Substitutions in a nanobody against a DUF3237 protein

The target was a DUF3237 domain-containing protein from Oscillospiraceae, and the binder was a nanobody (VHH). All structures and binding outcomes here were predicted by computation, and none was measured.

Target sequence: MKELLLTIDVVCSQGLSVKGGETEVVMVPFTGRAFGEHFSGRIIGPGVDTQKFGLKSGEGTLSARYMLQGTDSEGCPCRIFIENSIHDEAGWHPMLVTDSKVLAEWEHLPLTASVDGTESGVVVRIYSDKEEGK

Starting nanobody: EVQLVESGGGTVQPGGSLRLSCEVSGTIFKIAFSGWDRQAPGKQRELVATISRNGSAAYADSVKGRFAISRDKDKNTVYLEMNNLKPEDTAVYYCDVDTQDEEYWLVEDSWGQGTQVTVSS

The predicted pose of the binder on its target:
Amino acid sequence: MKELLLTIDVVCSQGLSVKGGETEVVMVPFTGRAFGEHFSGRIIGPGVDTQKFGLKSGEGTLSARYMLQGTDSEGCPCRIFIENSIHDEAGWHPMLVTDSKVLAEWEHLPLTASVDGTESGVVVRIYSDKEEGK
Amino acid sequence: EVQLVESGGGTVQPGGSLRLSCEVSGTIFKIAFSGWDRQAPGKQRELVATISRNGSAAYADSVKGRFAISRDKDKNTVYLEMNNLKPEDTAVYYCDVDTQDEEYWLVEDSWGQGTQVTVSS
């Protein structure tokens, strides 16, 4: 069963890049706001999406890392670190770490994500794929 | 320095409406998000509504369908239209913005002093 855990509206700003002999790296800073049934909050500091592309193959990886600060479903302040990466053809591989007691199980759930473009960034949706009834 | 001036709060009866305004000035940095938080007595501050630079809006479940956020980019002003107000909406409402300083890769969150909204019979 797939459950929507978080929706994060992300706004990106100007990135930095360097093209080496075999690899191009692009770093894109961003901020965002998150809403969901279990947590709402905002990205503190900038998040950074690090993109690495092979110059010959054109294949690449993306890894976005950011810290959310907000409140859990019991109204307690907490943080959620998220790393969402794409490094193979299977799609996005999110992971998260949180100091919220009510959200602690999220660290152990099989997570998936969708990432949909907007004019100034993306909308990220994080889902759990846990089995019902266990 | 960023200046955020909220207005439009007050006392209304249940079912009433109010429109909050927030004028934003004193910044040369791009605004990534504007929004409204609220804090009721004895409760944590919570995000109520947000609008991104591209105009995408999001709302807390408790206010969906009743509140609408918008902005006037010419006046650098953010609005919150609050309809069908309930006693549970009683709180101090704070305008907030996130600004991006692209040169130093900084994101700064700023907010005003708040405006009181009271819903009572």

Residues are numbered sequentially along each chain, not by an antibody scheme, and belong to the nanobody unless marked as the target's.

The starting design sat mainly across the target's strands. In CDR1, Ala32 touched target Val11, and Phe33 lay over target Asp9, Val11, Thr31, Gly32 and Arg33. In CDR2, Thr50, Asn54 and Ser56 hydrogen-bonded to target Arg33, Thr118 and Asp9, respectively. Target Arg33 formed salt bridges with Asp96 and Asp98 of CDR3, while target Arg42 paired with the nanobody's Asp37, Asp96 and Asp109. Trp105 of CDR3 covered a hydrophobic patch. This design was the first template, meaning the best design so far, from which each mutant was made and against which it was judged.

1. The first mutant combined Phe33Arg in CDR1 with Asn54Leu and Ala58Met in CDR2, and computed binding went down sharply. The model could not place it reliably, so there were no new contacts to inspect. Putting a positive charge where a ring had rested against target Arg33 was a plausible cause, but the three effects could not be separated.

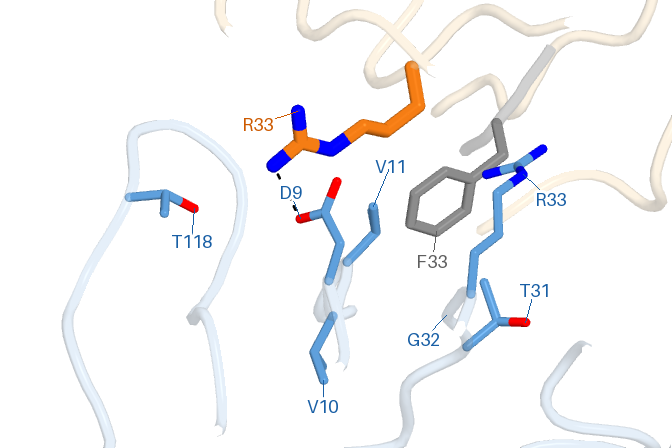
Phe33Arg near target Asp9, Val11 and Arg33, with the old side chain in gray, the new one in orange and target residues in blue. These views use one predicted model apiece and draw its polar contacts as dashes; the description keeps to bonds found in a majority of the models.

2. Ser56Arg, in CDR2, made a better predicted binder. The serine's hydrogen bond to target Asp9 gave way to a salt bridge, and the longer side chain rested against target Asp9 and Val123. These gains apparently outweighed any repulsion from nearby target Arg125. The framework also picked up contacts, including a backbone hydrogen bond from Arg45 to target Thr71. This mutant became the template.

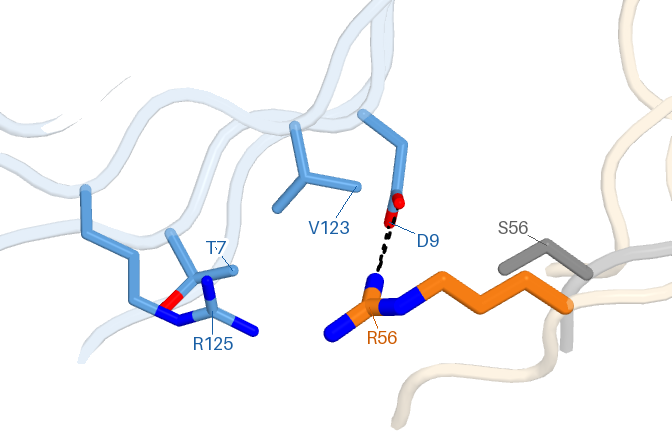
Ser56Arg with target Thr7, Asp9, Val123 and Arg125.

3. Ala32Leu, in CDR1, was strongly disfavored by the calculation. Leucine kept alanine's contact with target Val11 and also reached target Thr31, but Gln100 lost both its hold on that threonine and its hydrogen bond to the backbone of target Val11. The larger side chain may have crowded CDR3, gaining a contact at a neighbor's expense.

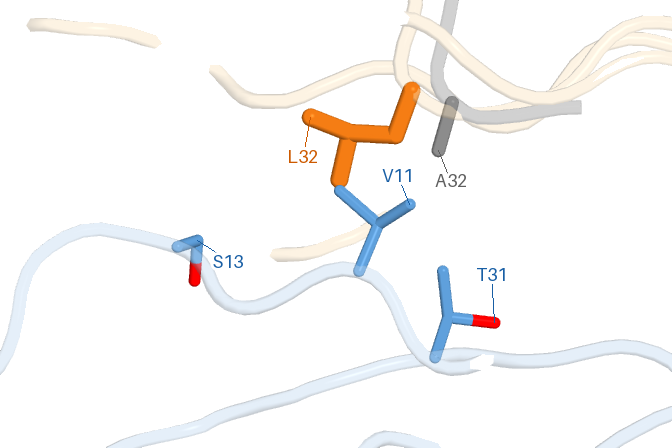
Ala32Leu beside target Val11, Ser13 and Thr31.

4. With Trp105Asp in CDR3, the nanobody was less likely to bind, by the model. Tryptophan had spanned target Leu16, Met27, Pro29 and Val48, whereas aspartate only grazed the proline. Glu102 also came away from target Ser13 and Gln14. A short, charged group was probably a poor match for this nonpolar patch.

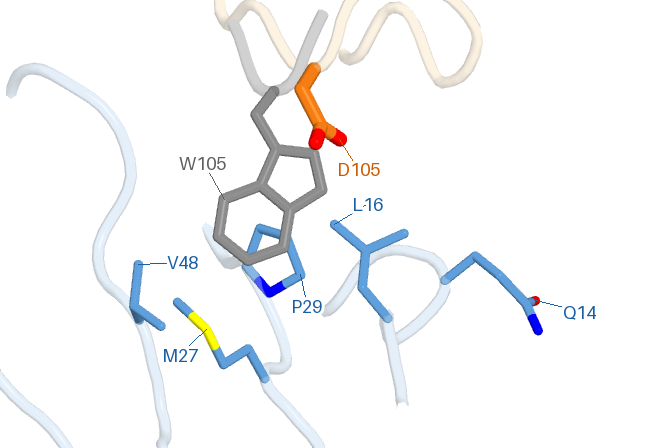
Trp105Asp with target Leu16, Met27, Pro29 and Val48.

5. Phe33Leu, in CDR1, lowered computed binding. Leucine still touched target Asp9, Val11 and Arg33 but no longer reached target Val10, Thr31 or Gly32. The nanobody shifted, gaining a salt bridge from Arg53 to target Glu119 and losing hydrogen bonds to target Thr71 and Thr118. Hydrophobicity alone seemed unable to replace the broad, flat ring.

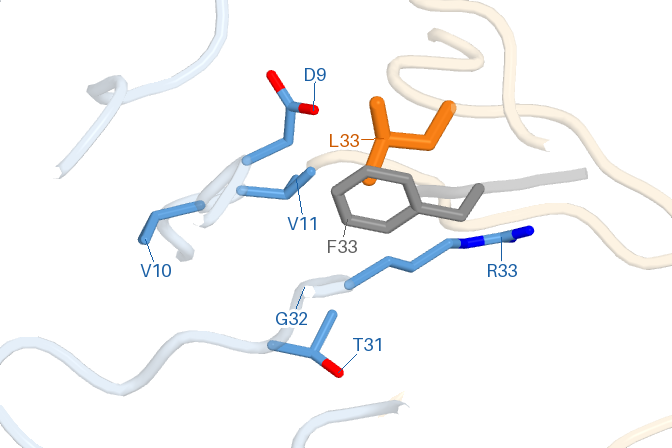
Phe33Leu over target Asp9 to Val11 and Thr31 to Arg33.

6. Phe33Trp, at the same position, gave a much poorer predicted binder. No dependable placement on the target emerged, so contacts could not explain the result. Tryptophan is aromatic too, but its double ring may have been too large for the space phenylalanine occupied.

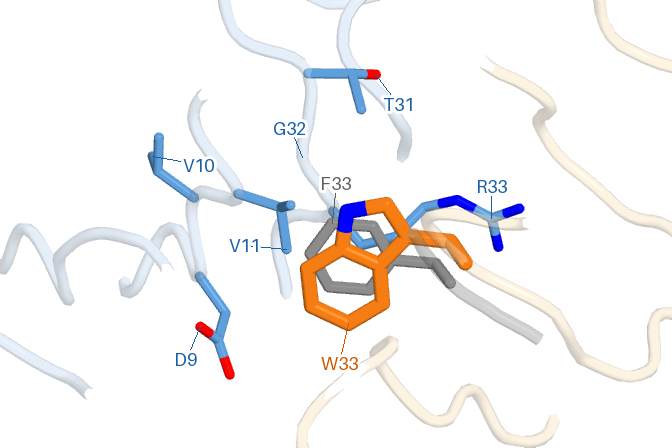
Phe33Trp with target Asp9, Val11, Thr31, Gly32 and Arg33.

7. Phe33Ser in CDR1, together with Thr50Ile and Asn54Ala in CDR2, left the design far less likely to bind, by the model. Of the ring's former partners, serine kept only target Arg33. Ile50 reached target Ser40 and Gly41 but lacked threonine's hydrogen bond to target Arg33, and Ala54 gave up hydrogen bonds to target Thr118 and Ser120. The nanobody moved, and Asp37 lost its salt bridge to target Arg42. Removing the ring probably contributed, though no substitution was isolated.

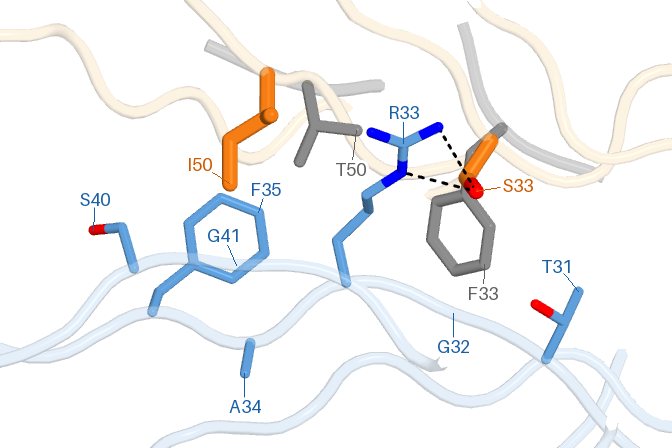
Phe33Ser and Thr50Ile near target Thr31, Arg33, Phe35, Ser40 and Gly41.

8. Arg53Asp and Ala58Met in CDR2 came with Val107Ile in CDR3, and computed binding went up. Arg53 had only brushed the surface, whereas Asp53 touched target Val11 and hydrogen-bonded to target Ser120. Met58 kept alanine's contact with target Phe35 and extended to target Thr7 and Arg33. Ile107 stayed on target Thr31 and Pro46 while exchanging target Gly45 for Phe30. Any of these might have helped, and all three joined Arg56 in the template. Ala58Met had also been in the first mutant, a reminder that a combination's outcome need not apply to each member.

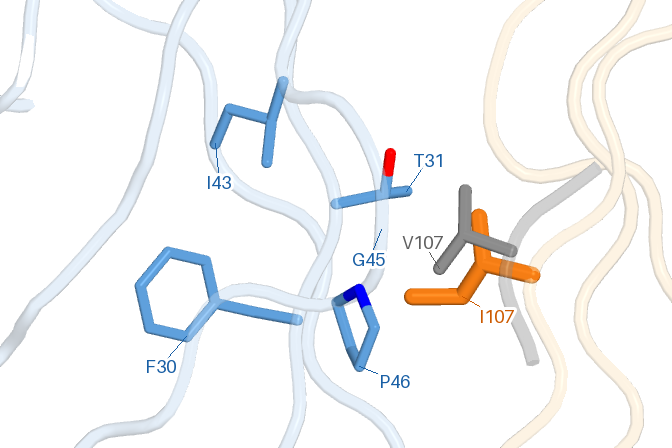
Val107Ile among target Phe30, Thr31, Gly45 and Pro46.

9. Asp98Leu, in CDR3, sent computed binding steeply down. Aspartate had made a hydrogen bond to target Thr31 and a salt bridge with target Arg33, while leucine merely leaned on the threonine. Gln100 also lost its bond to the backbone of target Val11. Although Asp109 gained a salt bridge with target Arg33, position 98 appeared to need a polar group of its own.

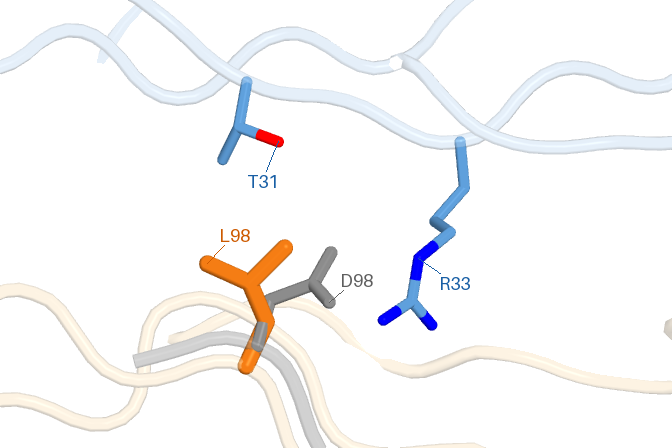
Asp98Leu beside target Thr31 and Arg33.

10. Asp109Glu, in CDR3, left computed binding essentially unchanged. Glutamate preserved the salt bridge with target Arg42 and added some packing against it. With the charge conserved, one extra methylene seemed to matter little, and the template kept Asp109.

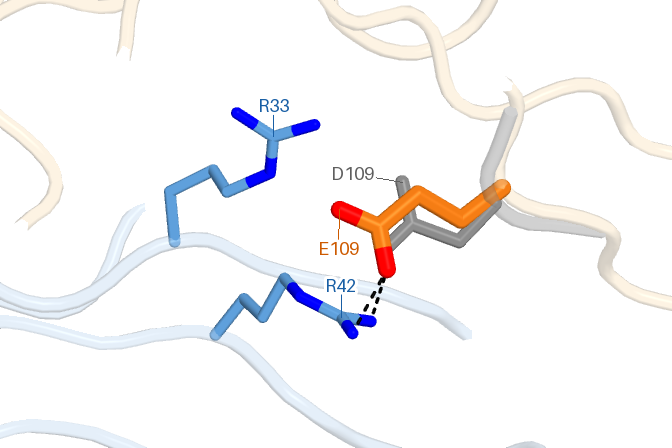
Asp109Glu with target Arg33 and Arg42.

11. Ser34Arg, in CDR1, was disfavored by the calculation. Serine had only skimmed target Arg33, and arginine found no stable partner. Meanwhile Thr50, Arg56 and Gln100 lost their hydrogen bonds to target Arg33, Ser120 and Val11, respectively. Added bulk and positive charge near a target arginine may have unsettled the surrounding interface.

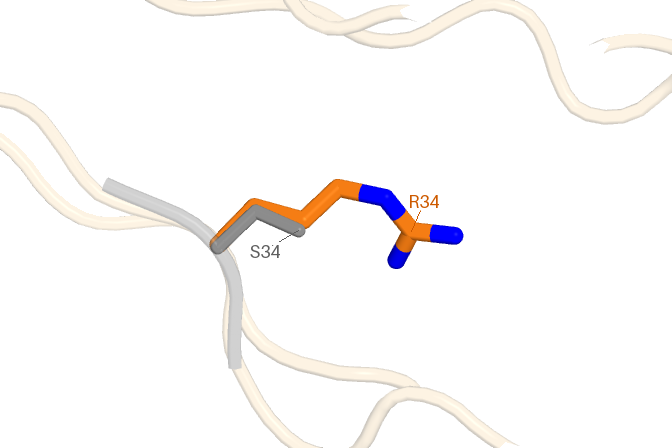
Ser34Arg, with no target residue close enough to be drawn.

12. Phe33Thr, in CDR1, produced a far poorer predicted binder. Threonine touched only target Arg33, giving up the ring's contacts with target Asp9, Val11, Thr31 and Gly32. Thr50 lost its hydrogen bond to that arginine, and Met58 no longer lay against it. This single substitution suggested that the ring both covered the strands and helped seat CDR2.

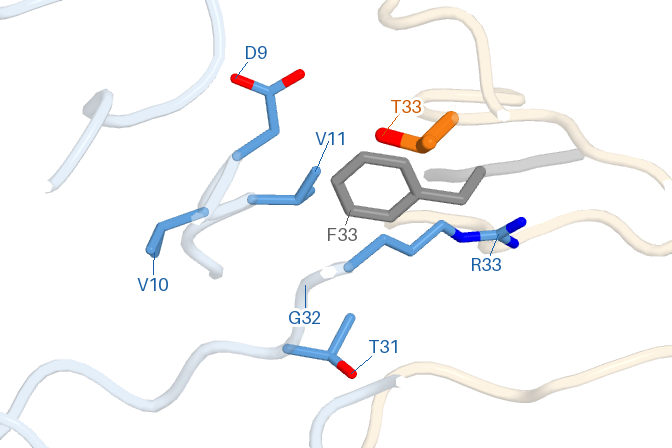
Phe33Thr facing target Asp9, Val11, Thr31, Gly32 and Arg33.

13. A mutant carrying Asn54Ala in CDR2 with Gln100Leu and Trp105Gly in CDR3 was about as likely to bind as the template, by the model. Ala54 lost a hydrogen bond to target Glu119. Leu100 touched target Ser13 in place of target Val11 and Thr31, and Gly105 left the hydrophobic patch almost bare. The contacts did not explain why so many losses cost so little. The substitutions may have offset one another, or the earlier Trp105Asp penalty may have owed more to added charge than to the missing ring. None was carried forward.

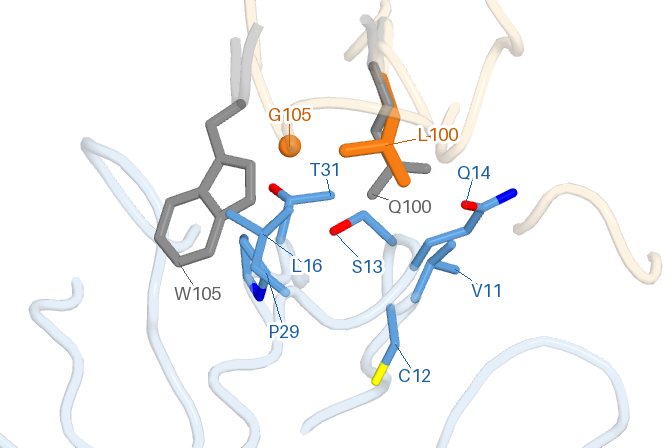
Trp105Gly and Gln100Leu near target Val11, Ser13, Leu16, Pro29 and Thr31.

14. Asp98Thr, in CDR3, was favored by the calculation. Threonine replaced the salt bridge to target Arg33 with a hydrogen bond, and the hydrogen bond to target Thr31 with packing. Set beside Asp98Leu, this suggested that the site needed a compact polar partner for the arginine, but not necessarily a charge. Threonine offers both a hydroxyl for bonding and a methyl for packing, and generally costs less to bury than aspartate. Thr98 entered the template.

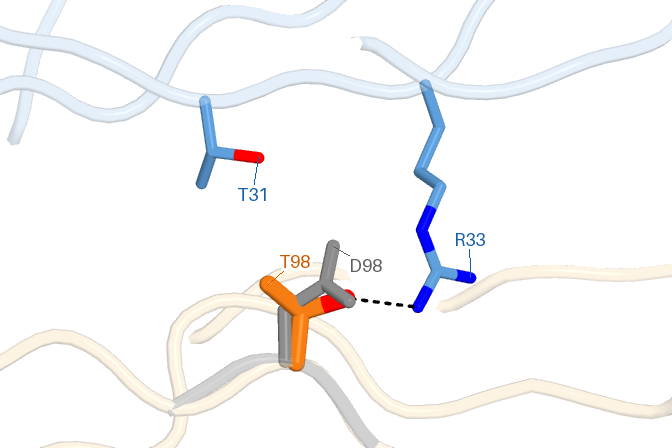
Asp98Thr next to target Thr31 and Arg33.

15. Lys30Val and Ala32Phe in CDR1, combined with Met58Leu in CDR2, brought computed binding down. Lys30 had made only glancing contacts, and valine made no lasting ones. Phe32 spread from target Val11 to target Ser13 and Thr31, while Gln100 traded its bond to the backbone of target Val11 for one to target Ser13. Leu58 held target Thr7 and Phe35 but lost target Asp9 and Arg33. The disturbance of Gln100 echoed Ala32Leu, though the cause could not be assigned to one substitution.

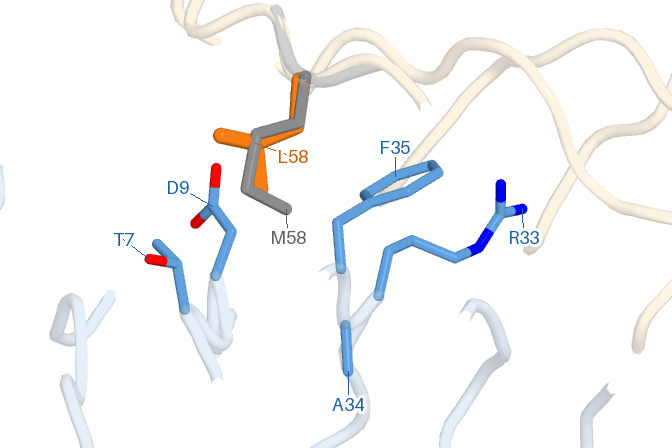
Met58Leu with target Thr7, Asp9, Arg33 and Phe35.

The best design overall was mutant 14, carrying Arg53Asp, Ser56Arg, Ala58Met, Asp98Thr and Val107Ile. It was a far better predicted binder than the starting nanobody, and its interface was modelled with confidence.

Final nanobody: EVQLVESGGGTVQPGGSLRLSCEVSGTIFKIAFSGWDRQAPGKQRELVATISDNGRAMYADSVKGRFAISRDKDKNTVYLEMNNLKPEDTAVYYCDVTTQDEEYWLIEDSWGQGTQVTVSS

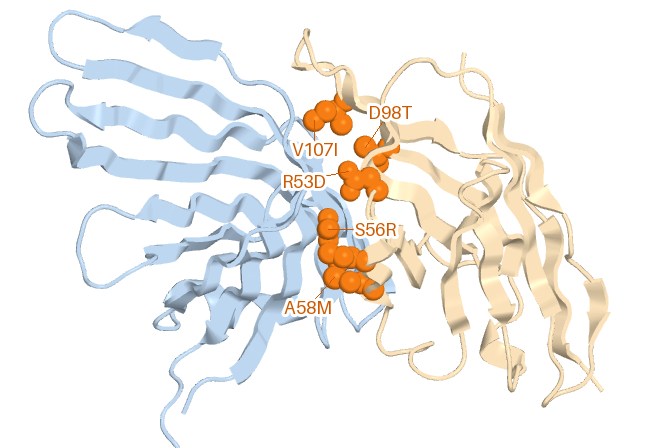
The whole final complex, with the target in pale blue, the nanobody in pale orange and the side chains that differ from the start as orange spheres.

Against this target, the predictions favored phenylalanine at nanobody position 33, lying across the strands at target Asp9, Val11 and Thr31 to Arg33, with a small alanine beside it at 32. They favored arginine at 56 to pair with target Asp9, and a compact polar residue at 98 facing target Arg33, with threonine the best of those tried. Asp53, Met58 and Ile107 were favored as a set, supplying a hydrogen bond to target Ser120 and broader packing. Asp37 and Asp96 provided salt bridges to the target's arginines in the final model, but were never varied.

The predictions argued against replacing Phe33 with either smaller or larger residues, adding bulk at 32, or placing arginine at 34, leucine at 98 or aspartate at 105. They tolerated glutamate at 109 and one joint replacement of Asn54, Gln100 and Trp105, so a residue's many contacts did not by themselves make it essential to computed binding.